A tryptophan in a loop is the most distinctive residue of this site, which also takes in nearby strands and helices. The target is a bacterial TIGR03618 family F420-dependent PPOX class oxidoreductase, and the binder is a 71-residue minibinder with two helices. All structures here are predicted, and the binding outcomes are computed from their interfaces, not measured.

Target: MPEMTPDEIDALLREPQIAVLSTANAKGRPEGSPVWFHYDGTAFRVLVHRDSRKARNVRENPQVSVTIDTRSAPYRGIVFRGIARLSGPNPKFRRDLAHRYLGSETGERYLAATRAMDTEDALVTIDVKSSYSWDYSKGF

Starting binder: MLSEELKELVRRLILAIIEFLDNFTDTDDDDDSPDDPESLKAFKDFLKFALDLAKEIKKEFKKLKKKKKKK

Modelled complex:
């Protein structure tokens, strides 16, 4: 299976993709959910509600994975495995993330419309430990 | 074929809905009810945002139909 190069991975993740964050509780019960993210080349940052199942799982079990793939041709994707840690609200990152996904104008409207939730989020930082990727467009 | 403006607005609406609903519905709190005043206000504020964006999508779609009629 052909893999993506580092440059191709960076290009894929520069776009505001929807990632699937996979977490599990201490007993191993898994959860997967769609998230916005930012990836800086070594770590992912994701916002979650501090009382969410995702946040609870991370507190109980910091082992997580992040999956990004394309939903139309050319089909390619990557799975990261890493160690997650939680920290409190990060208003600057919340704004940056909304601008990344929605653009500055729509992002600010979204932030205003969701201000009631602003102080209830938590930052998940995921230090990447390993990854594997695929690119079906590369053929033989 | 949709215009790039229309595709972008639809993409933004979808991305915002995904993020909001995941955060709004993924609370593992037995006391977290949709009926509490703070949750209801949060949902109403987001709904207004989503409806306003949907109105913009409708306007962009109307512009696309007008361009096709001119051809």
């Amino acid at each position: 299976m052909p893999e993506m190069t580092p440059d191709e991975i960076d290009a894929l993740l520069r776009e505001p993709q929807i990632a699937v964050l996979s977490t599990a509780n201490a007993k191993g019960r898994p959860e997967g959910s769609p998230v916005w993210f930012h990836y800086d080349g070594t770590a992912f940052r994701v916002l979650v509600h501090r009382d969410s199942r995702k946040a609870r799982n991370v507190r109980e079990n910091p082992q997580v994975s992040v999956t990004i793939d394309t939903r139309s041709a050319p089909y390619r994707g990557i799975v990261f495995r890493g160690i997650a840690r939680l920290s409190g609200p990060n208003p600057k990152f919340r704004r940056d993330l909304a601008h990344r996904y929605l653009g500055s104008e729509t992002g600010e409207r979204y932030l205003a419309a969701t201000r009631a939730m602003d102080t209830e989020d938590a930052l998940v930082t995921i230090d990447v430990k390993s990854s594997y990727s695929w690119d079906y467009s590369k053929g033989f | 074929m949709l215009s790039e403006e229309l595709k972008e607005l639809v993409r933004r609406l979808i991305l915002a809905i995904i993020e909001f609903l995941d955060n709004f519905t993924d609370t593992d709190d037995d006391d977290d009810s949709p009926d509490d005043p703070e949750s209801l206000k949060a949902f109403k504020d987001f709904l207004k945002f989503a409806l306003d964006l949907a109105k913009e999508i409708k306007k962009e779609f109307k512009k696309l139909k007008k361009k096709k009629k001119k051809k």

The tryptophan is the target's W36, which meets the binder's first helix. Each candidate is made from the running best and compared with it.

## Candidate 1: position 49

The change is F to Y at position 49, in the second helix, where F49 rests against the target's T106, R109, Y110 and A113. Introducing it greatly lowers predicted affinity, and no reliable pose emerges. The added hydroxyl may lack room or a hydrogen-bond partner.

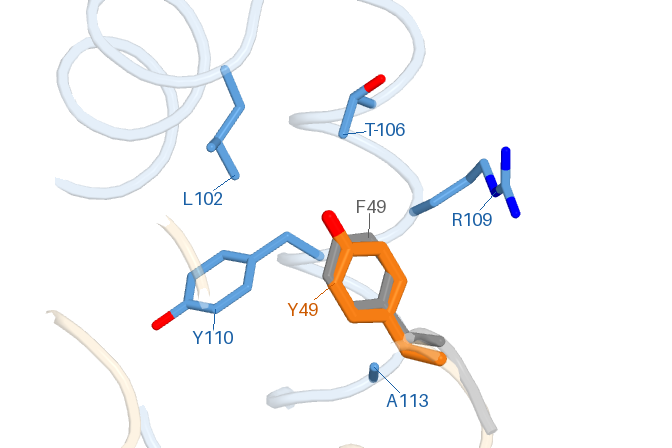
F to Y at position 49 beside target T106, R109, Y110 and A113, with the old side chain gray, the new one orange and the target's residues blue. Each close-up shows one of several predicted models, with close polar atoms joined by dashes; the text goes by what most predictions agree on, which may be fewer bonds.

## Candidate 2: positions 19, 28 and 45

The changes are E to W at position 19, D to R at 28 and D to V at 45. E19 lies against target W36 and hydrogen-bonds to its backbone. D28, in the loop, shares a backbone hydrogen bond with target D51 and a salt bridge with target R56. D45 grazes target A113.

This variant is predicted to bind far worse, with no dependable pose. Bulk at 19 or a positive charge facing R56 could be responsible, but no change is isolated.

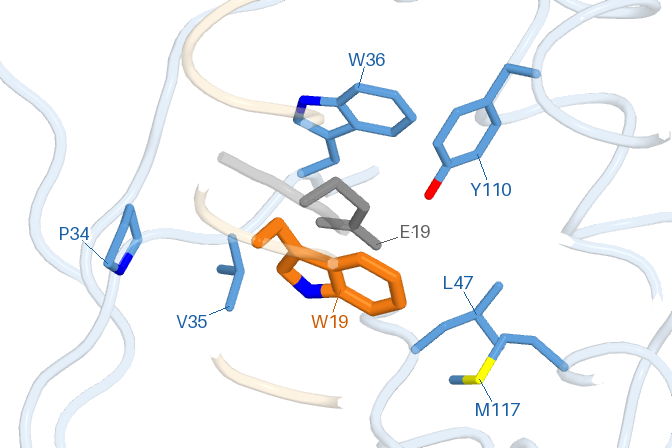
E to W at position 19, near target V35, W36, L47 and Y110.

## Candidate 3: position 71

The change is K to N at position 71, the binder's last residue, which has no steady target contact. The variant is expected to match the running best. N71 also stays clear of the target, which probably explains the tie. Elsewhere, binder N23 gains contact with target M117.

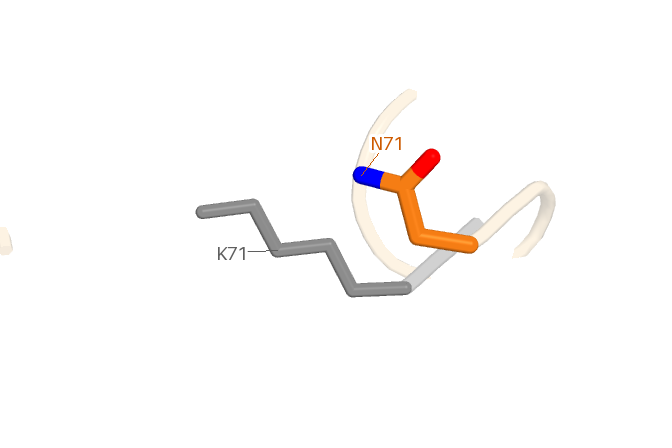
K to N at position 71, with no target residue close enough to draw.

## Candidate 4: position 12

The change is R to Y at position 12, in the first helix. R12 touches target L102 and T106 and hydrogen-bonds to the L102 backbone. With tyrosine, the modelled grip is about the same. Y12 reproduces those contacts, suggesting that positive charge is dispensable here. Binder N23 also gains a hydrogen bond to the target's H49 backbone.

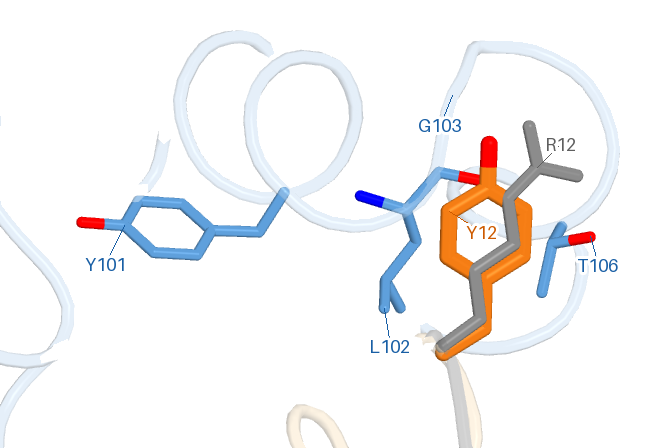
R to Y at position 12, near target Y101, L102, G103 and T106.

## Candidate 5: position 28

The change is D to E at position 28, lengthening the acid that contacts target D51 and R56. Introducing it leaves predicted affinity about level. E28 keeps the R56 salt bridge but loses the backbone bond to D51, so that bond seems expendable.

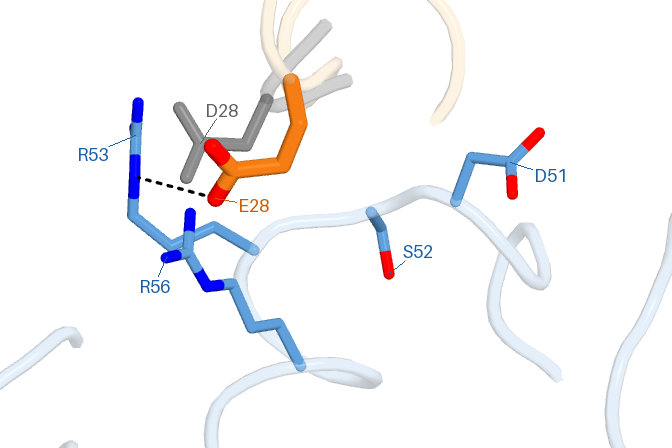
D to E at position 28, near target D51, S52, R53 and R56.

## Candidate 6: positions 11, 15 and 56

The changes are R to M at position 11, L to M at 15 and E to T at 56. R11 brushes target P16. L15 nestles against target I18 and Y101, and its backbone hydrogen-bonds to W36. E56 forms a salt bridge with target R109.

The variant binds far worse in the prediction and has no convincing pose. Disturbed packing at 15 and the loss of the acid at 56 are both plausible causes.

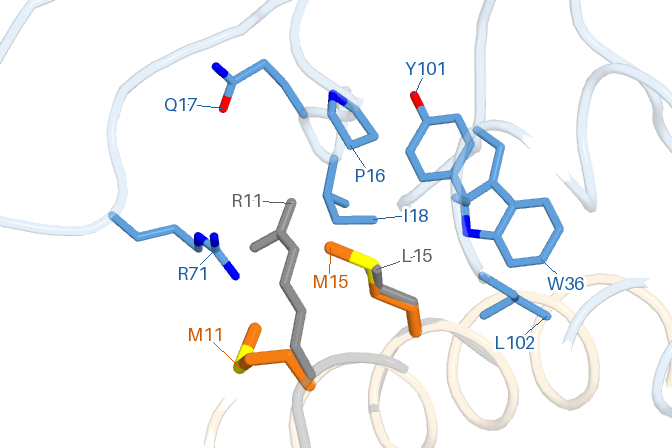
L to M at position 15 and R to M at 11, near target P16, I18, W36 and Y101.

## Candidate 7: positions 42, 49 and 56

The changes, all in the second helix, are A to Q at position 42, F to R at 49 and E to R at 56. A42 has no steady contact, F49 sits against the target helix carrying Y110, and E56 pairs with target R109.

The running best is predicted to remain by far the better binder, and the variant finds no reliable pose. The new arginines may repel R109, and the ring at 49 is gone, but these effects cannot be separated.

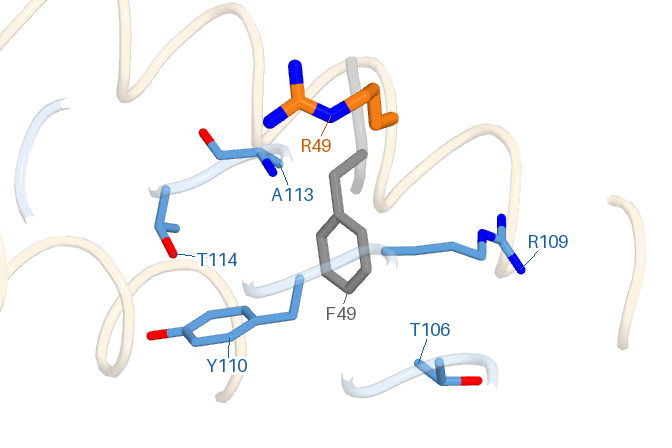
F to R at position 49, with the variant laid onto the earlier design's pose, near target R109, Y110 and A113.

## Candidate 8: position 11

The change is R to K at position 11, where R11 only skims target P16. With lysine, the predicted grip is about the same. K11 makes no steady contact, so the arginine probably contributes little. Binder F20 picks up contact with target M117.

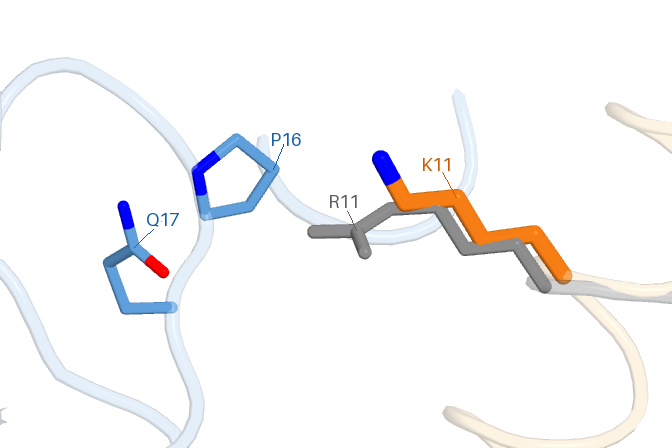
R to K at position 11, near target P16 and Q17.

## Candidate 9: position 19

The change is E to R at position 19, reversing the charge of the residue that touches W36 and bonds to its backbone. Introducing it roughly preserves computed affinity. R19 still lies against W36 and trades the hydrogen bond for a salt bridge with target D121. A long, flexible side chain of either charge seems to fit.

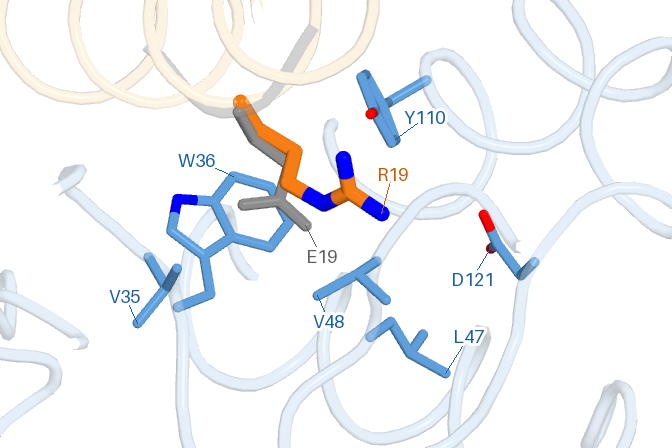
E to R at position 19, near target W36, L47 and D121.

## Candidate 10: position 9

The change is L to K at position 9, a first-helix residue with no steady target contact. The variant is predicted to bind better and becomes the running best. K9 makes no steady contact either. Binder R12 loses its contact with target T106, and binder E38 comes near the like-charged target E120. These contacts do not explain the gain.

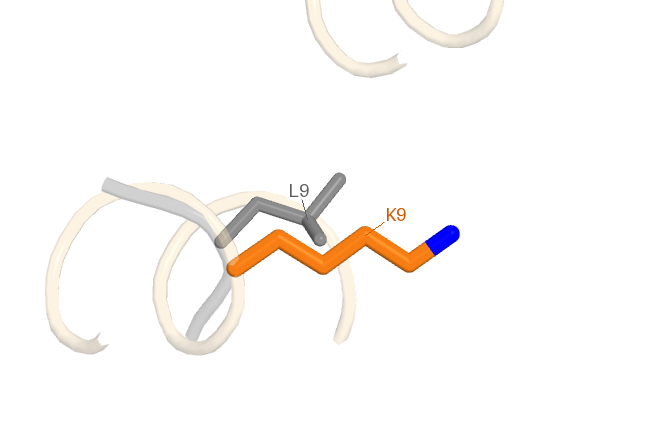
L to K at position 9, with no target residue close enough to draw.

## Candidate 11: position 49

The change is F to L at position 49, replacing the ring that meets target T106, R109, Y110 and A113. The running best is expected to bind far better than this variant, which has no trustworthy pose. Since tyrosine also fares badly, the spot probably needs phenylalanine's particular shape and nonpolar edge.

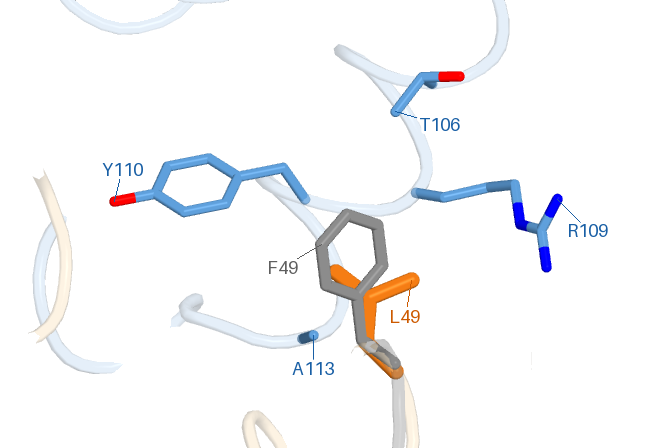
F to L at position 49, near target T106, R109, Y110 and A113.

## Candidate 12: positions 12, 19 and 29

The changes are R to Y at position 12, E to Y at 19 and D to T at 29. R12 touches and hydrogen-bonds to target L102, E19 does likewise with W36, and D29 grazes target R53.

With these changes, the modelled grip is far worse and the pose is uncertain. Y12 alone is tolerated in the starting binder, which points toward 19 or 29. Both candidates with an aromatic at 19 fare badly, though neither isolates it.

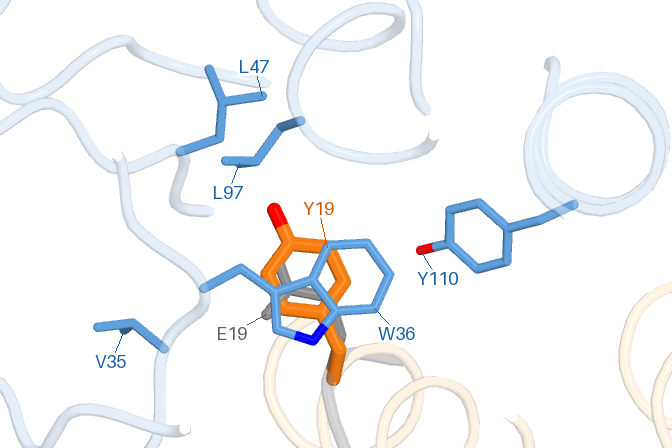
E to Y at position 19, near target V35, W36, L47 and Y110.

## Candidate 13: positions 12, 22 and 53

The changes are R to L at position 12, D to E at 22 and L to F at 53. R12 bonds to the target's L102 backbone, D22 touches target P34 and pairs with target K54, and L53 brushes target T106 and R109.

Introducing them lowers predicted affinity. L12 touches L102 without the hydrogen bond. E22 keeps its partners and adds a hydrogen bond to target S33, while F53 rests on T106. Binder N23 gains a hydrogen bond to the target's H49 backbone, but binder R11 and D26 lose theirs to the backbones of target P16 and R53. The losses may outweigh the gains.

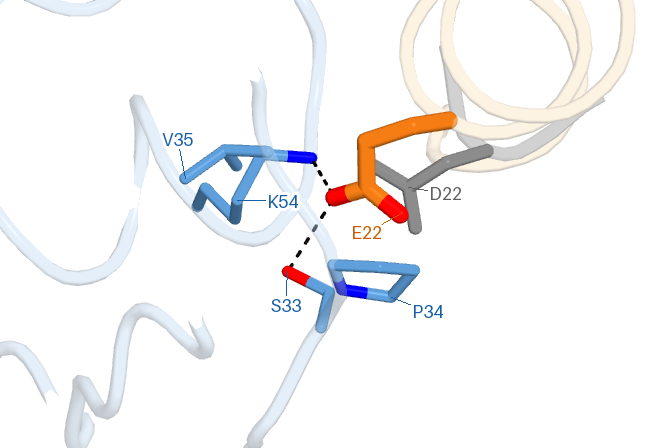
D to E at position 22, near target S33, P34 and K54.

## Candidate 14: position 42

The change is A to L at position 42, where the small alanine has no steady contact. The variant is predicted to bind better and becomes the running best. L42 reaches target T114, probably filling space between the helices with nonpolar surface. The gain comes even though binder R11 loses its hydrogen bond to target P16.

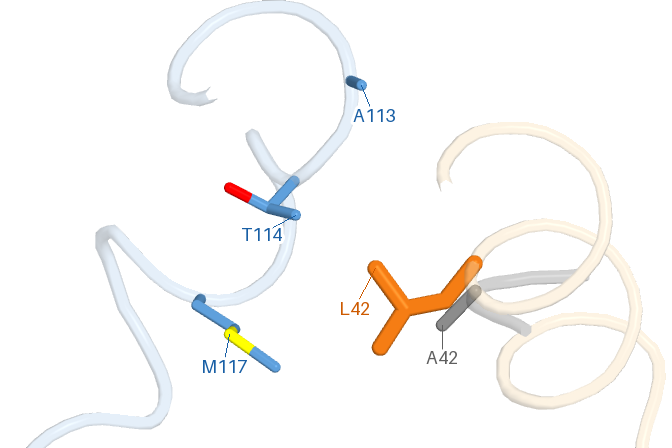
A to L at position 42, near target A113, T114 and M117.

## Candidate 15: positions 12, 16 and 45

The changes are R to N at position 12, A to I at 16 and D to S at 45. R12 bonds to target L102, A16 tucks against target L102 and Y110, and D45 touches target A113.

The running best is expected to remain the better binder. N12 now hydrogen-bonds to target W36 and the Y101 backbone, I16 touches W36 and Y110, and S45 bonds to the A113 backbone. Binder L15 leaves Y101 for target P34 and V35, losing its W36 bond, and binder I18 loses P34. The first helix seems displaced, perhaps by bulk at 16 or the shorter residue at 12.

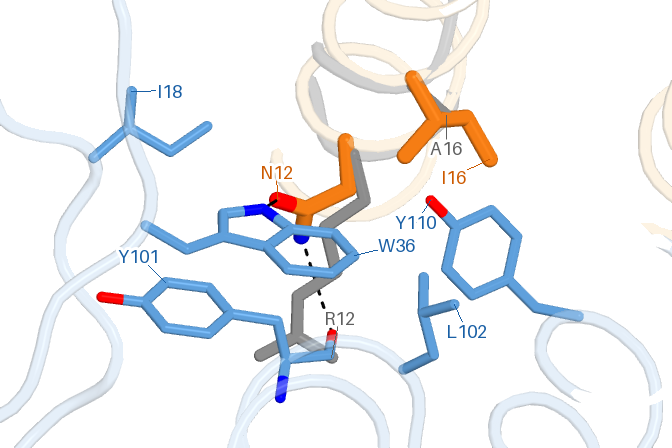
R to N at position 12 and A to I at 16, with the old binder laid onto the new pose, near target W36, Y101, L102 and Y110.

## Candidate 16: positions 22, 23 and 27

The changes are D to A at position 22, N to D at 23 and T to I at 27. D22 pairs with target K54, N23 lightly touches target L47, V48, H49 and M117, and T27 makes a backbone hydrogen bond to target R53.

With these changes, the predicted grip is better, and all are carried forward. D23 takes over the K54 salt bridge, rests on V48 and H49, and bonds to the H49 backbone. A22 touches target P34 and bonds to K54 through its backbone, while I27 lies against H49. Binder D26 gains a backbone bond with R53 but nears the like-charged target E31. Moving the acid may seat this region more snugly, though no single change can be credited.

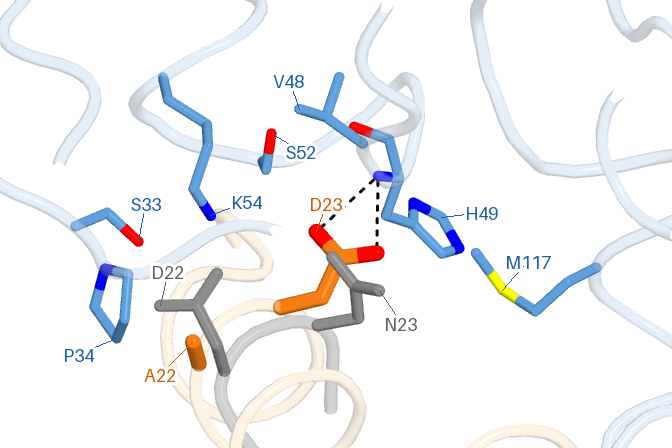
N to D at position 23 and D to A at 22, near target P34, V48, H49 and K54.

## The overall best

Candidate 16 is the overall best, predicted to bind far better than the start. It carries L to K at position 9, D to A at 22, N to D at 23, T to I at 27 and A to L at 42.

Final binder: MLSEELKEKVRRLILAIIEFLADFTDIDDDDDSPDDPESLKLFKDFLKFALDLAKEIKKEFKKLKKKKKKK

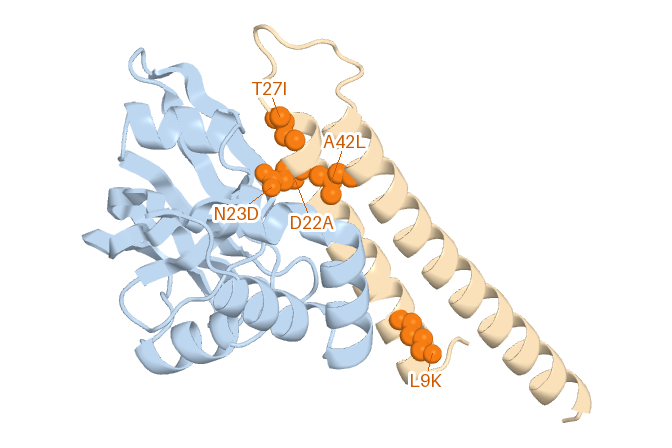
The final complex, with the target pale blue, the binder pale orange and the side chains that differ from the start as orange spheres.

## What this target wants

The predictions favor phenylalanine at binder position 49, against the target's Y110 helix, with leucine at 42 reaching T114. In the first helix, they favor keeping L15, a small A16 and I18 against the surface around W36. Position 12 accepts arginine or tyrosine, both of which bond to the L102 backbone, and 19 accepts glutamate or arginine. Lysine at 9 is favored for unclear reasons.

In the best model, binder acids meet the target's basic residues: 23 and 26 face K54, 28 and 30 face R56, and 56 faces R109. Alanine at 22 and isoleucine at 27 are favored as a set with D23.

The clearest thing to avoid is replacing F49, even with tyrosine or leucine. Aromatics at 19, shorter residues at 12, bulk at 16 and loss of the acid at 28 or 56 also look unfavorable, though that evidence comes only from combined changes.